The target was the bacterial RNA-binding protein Hfq: MGKAINLQDMFLNQVRKEGIGVTIYLMNSVQLRGLVRGFDAFTVLLDTPGKPTQLVYKHAVASIVPSRPIGGGRGHDEHPEEHQTEE

The starting design was a 94-residue minibinder: SSAEERYRRIVRAFARRVARALRALAERGRLRFKGAEVEVEDAGDGRLYITIAIHFELDGRPLTVLSLLSLPADRREEAERIAEAIREYLRRLQ

This is the structural model for those sequences.
Amino acid sequence: MGKAINLQDMFLNQVRKEGIGVTIYLMNSVQLRGLVRGFDAFTVLLDTPGKPTQLVYKHAVASIVPSRPIGGGRGHDEHPEEHQTEE
Amino acid sequence: SSAEERYRRIVRAFARRVARALRALAERGRLRFKGAEVEVEDAGDGRLYITIAIHFELDGRPLTVLSLLSLPADRREEAERIAEAIREYLRRLQ
Repeated sequence: MGKAINLQDMFLNQVRKEGIGVTIYLMNSVQLRGLVRGFDAFTVLLDTPGKPTQLVYKHAVASIVPSRPIGGGRGHDEHPEEHQTEE
Repeated sequence: SSAEERYRRIVRAFARRVARALRALAERGRLRFKGAEVEVEDAGDGRLYITIAIHFELDGRPLTVLSLLSLPADRREEAERIAEAIREYLRRLQ
């Protein structure tokens, strides 16, 4: 297990820290919406108002889309949305 | 047969991942198994999906573990066997 920077993990940490909601698209096209509460090497915890907390395995995920641009609290001008699932 | 041995390895790998997740959750609080659903679905994209939802309570709050496995659409019998093996494993969580 290397200590290399993982872009997906950087993204997940950013949306968790900023409280930005996400839509998780599963490989079978099911959509899950909520707040990221945590994650590890294999899973993502997703909290959806009015629903049970969902622990989603990363290998079931096709993509993760933030509900608003990342870095809204950083004062950035418009930047490319480099939301990438890189494996 | 080697095909059945491969499918048994898939189910064992799934079981290990679930056990790891359950161990981590149990360290956070009191975990109580509430049920599970395992279904084989044809998504119309050339693949079958084994959808797995495992329902728990963690310190009285509901939590659902979601996972997917996939197979080519022409492997329905294999997908059903894997799904049943997963159901059997999940029954043992009672």

The site centred on the Hfq strand running from Thr53 to Tyr57, which paired with strand 3 of the binder through backbone hydrogen bonds. Binder helix 1 lay against target Leu55 and Tyr57, while binder strands 2 and 3 met the target loop carrying Met27 and Asn28. All structures and outcomes here were computed, and none was confirmed by experiment.

Round 1 tried Leu68→Val in binder strand 3, where the leucine rested against target Met27, Asn28 and Ala60 and its backbone hydrogen-bonded to His59. The bottom line was poorer predicted binding, so the starting design remained the current lead. The variant could not be placed on Hfq with confidence. Possibly the interface, as it then stood, depended on the longer reach of leucine.

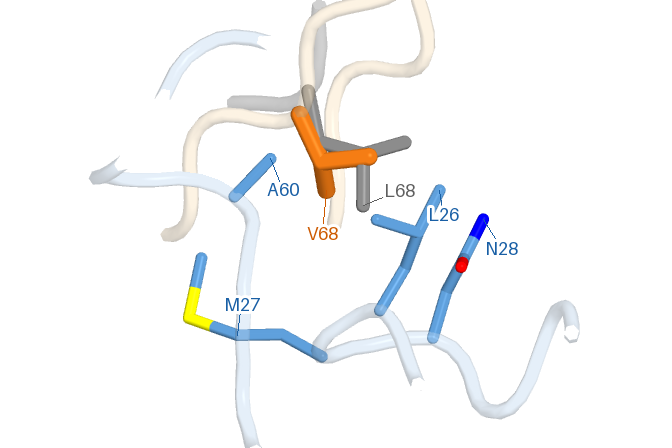
Leu68→Val is shown with the old side chain in gray, the new one in orange, and target Leu26, Met27, Asn28 and Ala60 in blue. Throughout, dashed lines are the polar contacts of just the one model drawn; a bond that most other predictions lack is treated as absent in the text.

Round 2 combined Ala24→Arg in binder helix 1 with Ala43→Leu in a binder loop. Neither alanine had a consistent contact with Hfq. Set against the current lead, the variant was a stronger predicted binder, and both substitutions were carried forward. Arg24 grazed target Asp40, and Leu43 settled against target Asn28. Charge attraction and added buried surface may both have helped, but this round could not separate them.

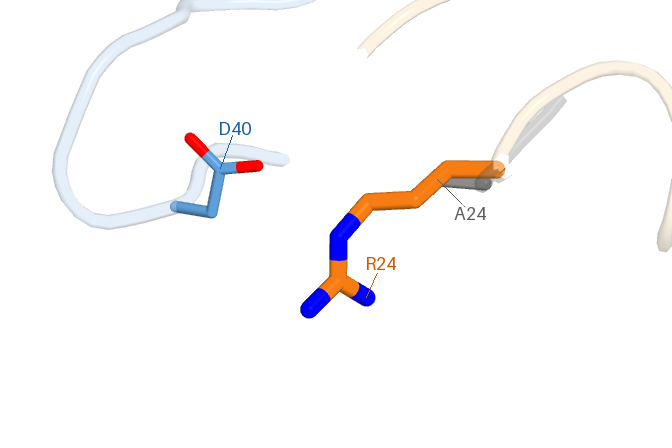
Ala24→Arg is shown with target Asp40.

Round 3 made Leu43→Val, shortening the loop side chain that lay against target Asn28. In the prediction, the variant looked like neither a better nor a worse binder than the current lead, and Leu43 stayed. Valine only brushed Asn28, while binder Tyr49 gained a hydrogen bond to the backbone of target Met27, which may have offset the loss.

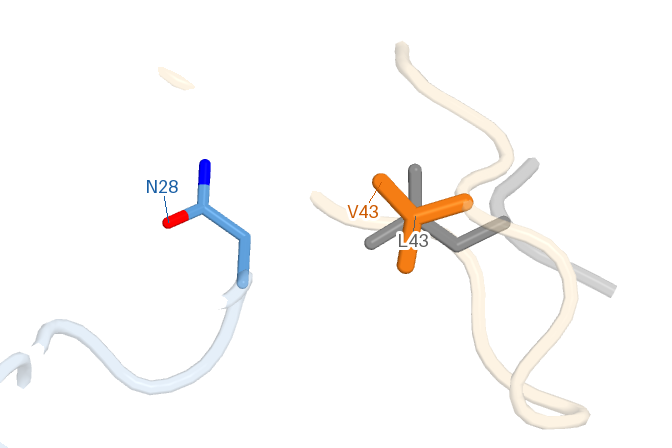
Leu43→Val is shown with target Asn28.

Round 4 paired Arg24→Glu with Leu25→Ile in helix 1, where the arginine just reached target Asp40 and the leucine contacted target Leu55. The mutant was classed as affinity-reducing in the prediction and was dropped. Ile25 kept the Leu55 contact, but Glu24 put a negative charge near Asp40. Repulsion was the likelier cause, although a cost from isoleucine could not be excluded.

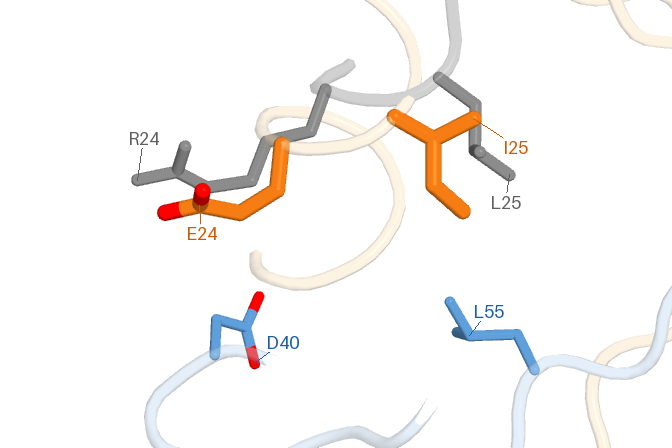
Arg24→Glu and Leu25→Ile are shown with target Asp40 and Leu55.

Round 5 tested Leu68→Ile at the strand position facing target Met27, Asn28 and Ala60. Predicted recognition of Hfq was about equal to that of the current lead, which kept its leucine. Isoleucine held those contacts and also reached target Leu26, suggesting that an equally large hydrophobic side chain could serve despite its different branching.

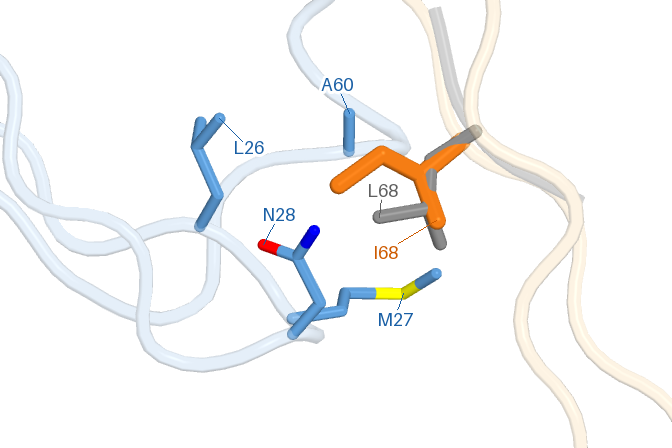
Leu68→Ile is shown with target Leu26, Met27, Asn28 and Ala60.

Round 6 made Leu68→Pro, replacing the same leucine beside target Met27, Asn28 and Ala60. The bottom line on this substitution was far poorer predicted binding, and it was discarded. No reliable bound arrangement emerged. Proline lacks an amide hydrogen and restricts the backbone, so it probably distorted strand 3 next to the segment that paired with Hfq.

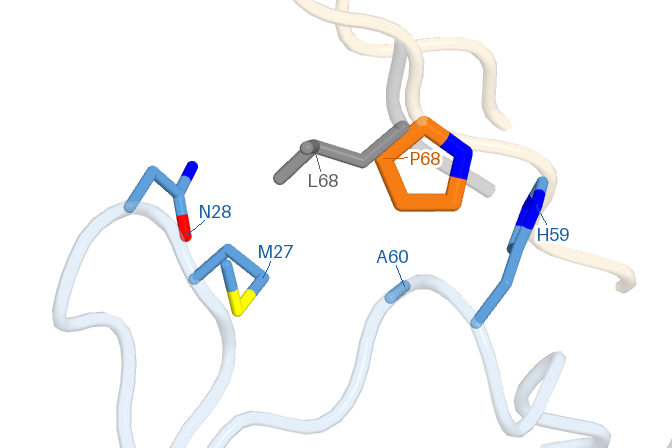
Leu68→Pro, laid onto the earlier design's pose, is shown with target Met27, Asn28, His59 and Ala60.

Round 7 introduced Leu66→Tyr and Ser67→Asn in strand 3. Leu66 touched target Leu32 and Gln54 and shared backbone hydrogen bonds with Leu55 and Tyr57, while Ser67 lay against target Tyr57 and hydrogen-bonded to His59. Set against the current lead, the variant was predicted to be a far weaker binder and was not kept. Its position on Hfq was too uncertain to assign contacts. The tyrosine ring may have been too bulky for the space by Leu32, but asparagine could also have been responsible.

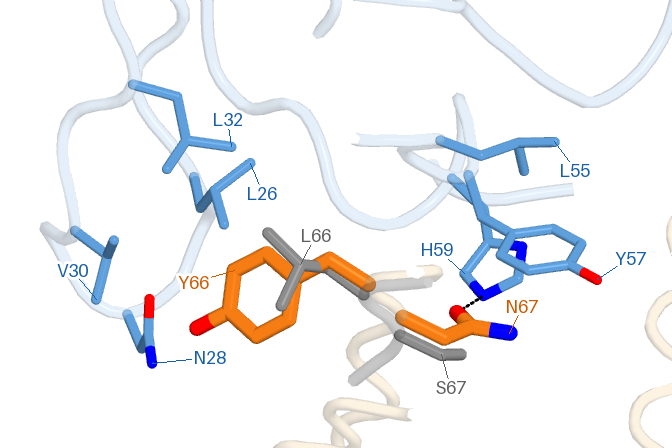
Leu66→Tyr and Ser67→Asn are shown with target residues including Leu32, Leu55, Tyr57 and His59.

Round 8 tried Arg17→Ala in helix 1, where the arginine leaned on target Tyr57 and hydrogen-bonded to it through the binder backbone. As modelled, the variant looked like neither a better nor a worse binder, so Arg17 stayed. Alanine preserved both interactions, which implied that they needed little of the long, charged side chain.

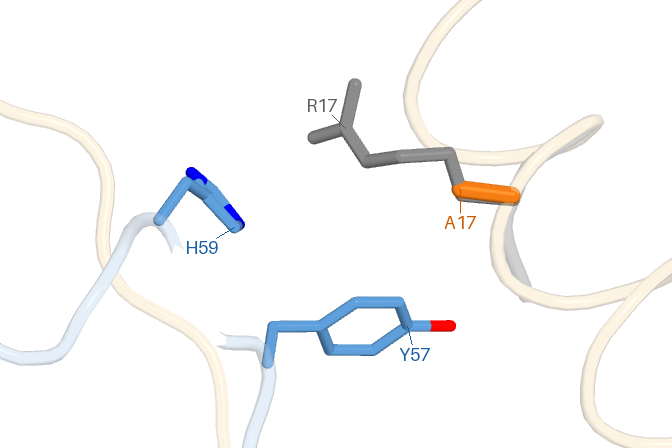
Arg17→Ala is shown with target Tyr57 and His59.

Round 9 made Thr64→Gln in strand 3, at a residue whose backbone paired with target Thr53 and Leu55. The prediction classed this mutant as affinity-enhancing, and it became the current lead. Gln64 kept the pairing and added a hydrogen bond to target Gln54. Its longer, amide-tipped side chain probably reached a partner across the strands that threonine could not.

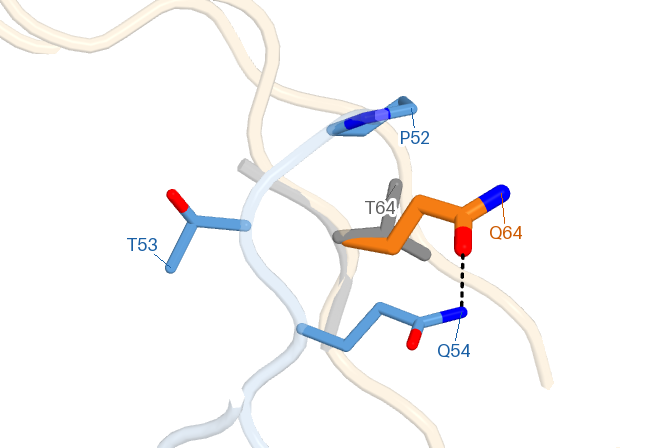
Thr64→Gln is shown with target Pro52, Thr53 and Gln54.

Round 10 tested Ser67→Asp, at the strand 3 serine that contacted target Tyr57 and hydrogen-bonded to His59. Predicted recognition of Hfq was greatly improved over the current lead, and Asp67 was carried forward. Aspartate had the same partners as serine, so the contacts alone did not explain the gain. A carboxylate may have made a stronger hydrogen bond than a hydroxyl, particularly if the histidine carried some positive charge.

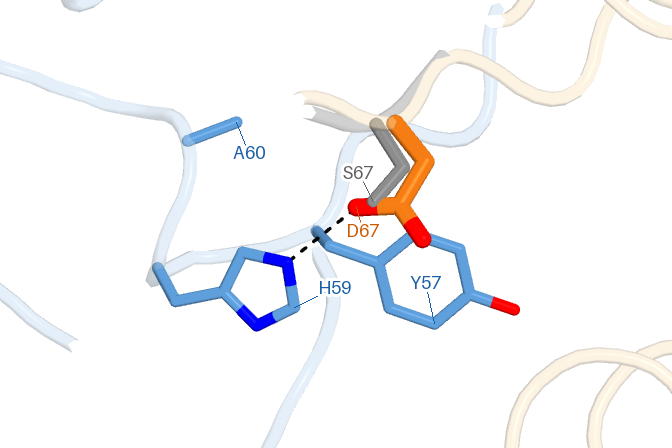
Ser67→Asp is shown with target Tyr57, His59 and Ala60.

Round 11 combined Val65→Ile with Leu68→Val in strand 3. Val65 sat against target Leu55 and Tyr57, and Leu68 against target Met27, Asn28 and Ala60. The bottom line was essentially unaffected predicted binding, and neither substitution was kept. Both new residues retained those contacts, and Val68 also met target Leu26. Valine had been costly here in round 1, so either Ile65 compensated or the substitutions adopted since had made the interface more tolerant.

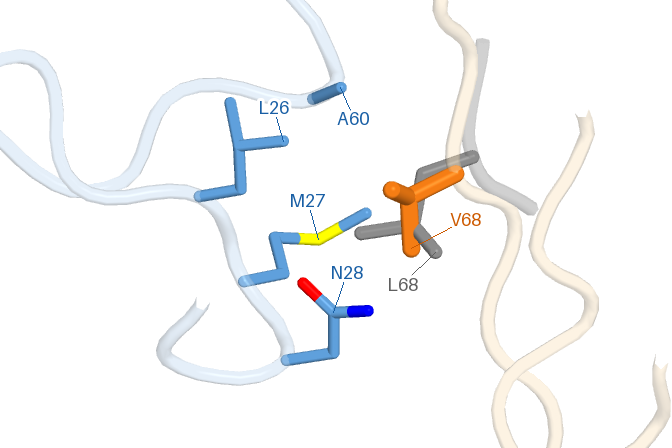
Leu68→Val is shown with target Leu26, Met27, Asn28 and Ala60.

Round 12 joined Glu27→Ala, at a binder helix 1 position with no lasting target contact, to Val65→Ile, at the valine beside target Leu55 and Tyr57. Set against the current lead, the variant was an equivalent predicted binder and did not replace it. Ala27 likewise made no steady contact, and Ile65 touched the same pair as valine. The extra carbon apparently added little.

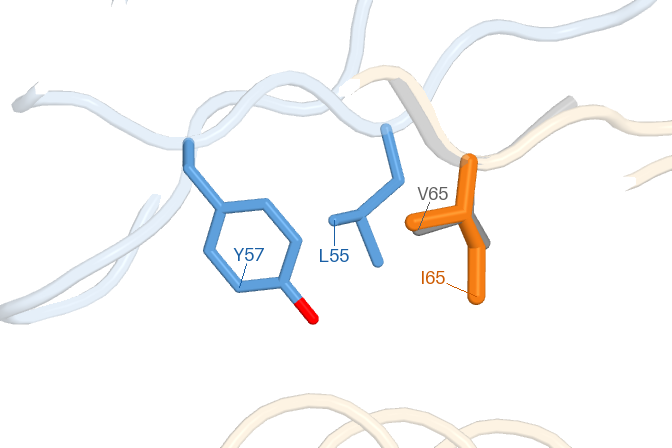
Val65→Ile is shown with target Leu55 and Tyr57.

Round 13 paired Arg30→Glu, at a binder loop residue that did not regularly touch Hfq, with Leu68→Val, opposite target Met27, Asn28 and Ala60. The modelled variant looked like no better or worse a binder than the current lead and was set aside. Glu30 found no stable partner, while Val68 kept the leucine's contacts and added target Leu26. Valine therefore seemed tolerable without Ile65.

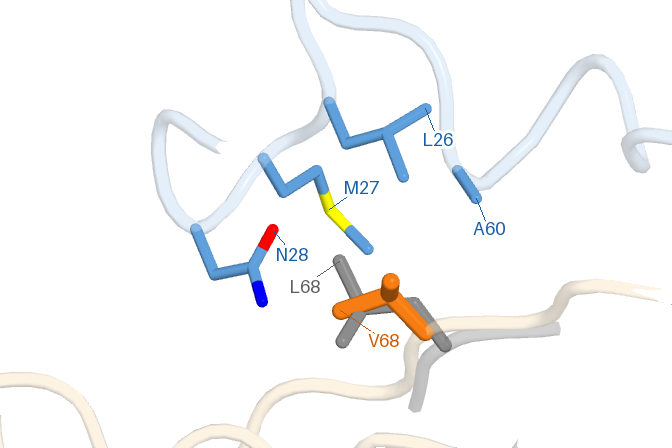
Leu68→Val is shown beside target Leu26, Met27, Asn28 and Ala60.

Round 14 made Leu68→Val alone, again shortening the side chain on target Met27, Asn28 and Ala60. The mutant's computed classification was affinity-neutral, and Leu68 stayed. Valine contacted those residues and target Leu26. This was the very substitution of round 1, with a different result in a different background. Most likely Arg24, Leu43, Gln64 and Asp67, or some of them, now held the binder in place well enough to accommodate a smaller side chain.

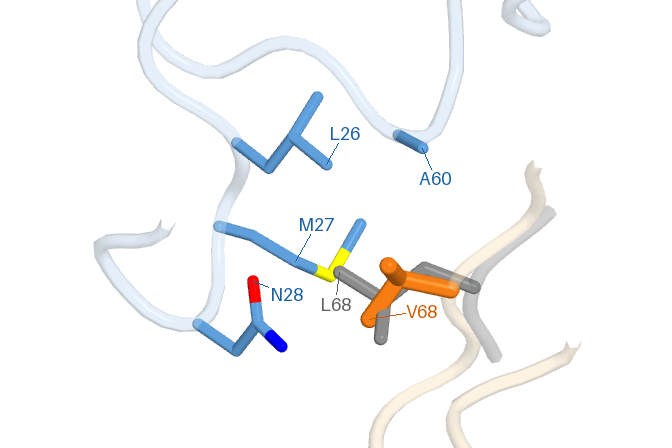
Leu68→Val is shown among target Leu26, Met27, Asn28 and Ala60.

Round 15 tried Leu63→Met in strand 3, where the leucine rested on target Thr53. Predicted recognition of Hfq roughly matched that of the current lead, which was retained. Methionine made the same contact, so either nonpolar side chain seemed able to cover the threonine.

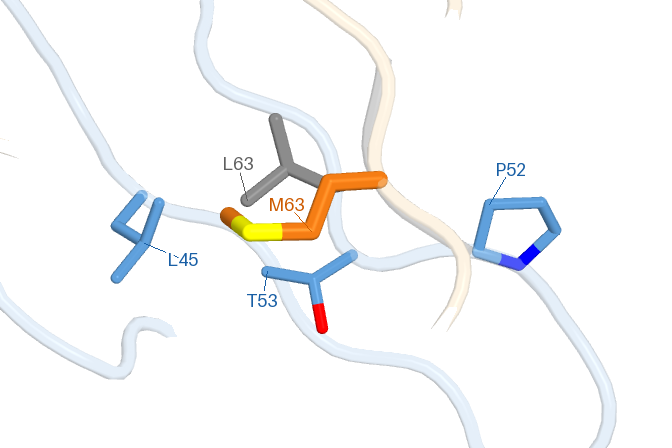
Leu63→Met is shown with target Leu45, Pro52 and Thr53.

Round 16 made Thr51→Asp in binder strand 2, where the threonine only skimmed target Asn28. The bottom line was no appreciable change in predicted binding, and Thr51 stayed. Aspartate formed a hydrogen bond to Asn28, but the cost of stripping water from its carboxylate may have cancelled the benefit.

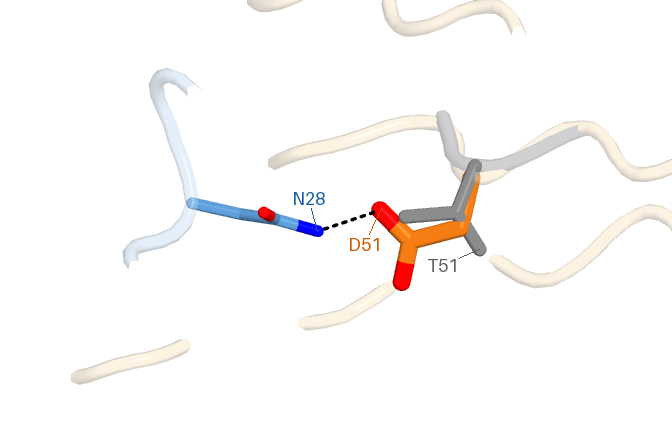
Thr51→Asp is shown with target Asn28.

The best design overall was the one from round 10, carrying Ala24→Arg, Ala43→Leu, Thr64→Gln and Ser67→Asp: SSAEERYRRIVRAFARRVARALRRLAERGRLRFKGAEVEVEDLGDGRLYITIAIHFELDGRPLQVLDLLSLPADRREEAERIAEAIREYLRRLQ

It was predicted to bind far better than the starting design, and its interface was modelled with confidence. In that complex, binder Arg24 formed a salt bridge with target Asp40. Binder Arg20 also touched target Phe42, and near the end of the target chain, Thr85 and Glu87 met binder strand 3 and helix 1, respectively.

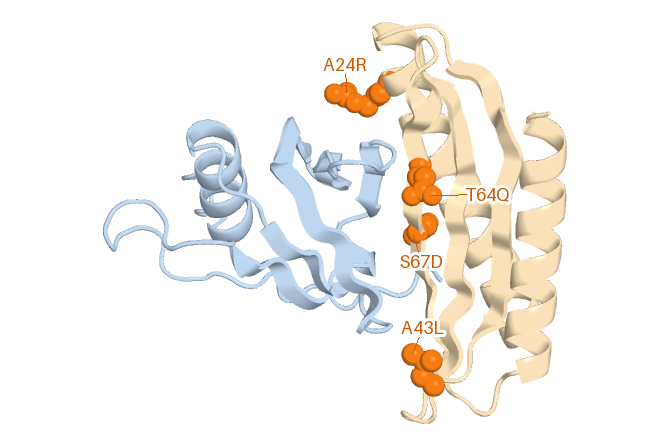
The whole final complex is shown with the target in pale blue, the binder in pale orange and the side chains that differ from the start as orange spheres.

Taken together, the predictions favored a binder strand whose backbone, at positions 62, 64 and 66, paired with Hfq Thr53, Leu55 and Tyr57. The clearest gains came from polar side chains along that strand: aspartate at 67 facing target His59 above all, then glutamine at 64 reaching target Gln54. Around them, the favored packing was aliphatic, with leucine or methionine at 63, valine or isoleucine at 65, leucine retained at 66, and leucine or isoleucine at 68, where valine sufficed only in the improved background. Arginine at 24 near target Asp40 and leucine at 43 on target Asn28 were favored as a pair, though valine served about as well at 43, and position 17 did not need its arginine. The predictions argued against proline at 68, against tyrosine at 66 combined with asparagine at 67, and probably against a negative charge beside target Asp40.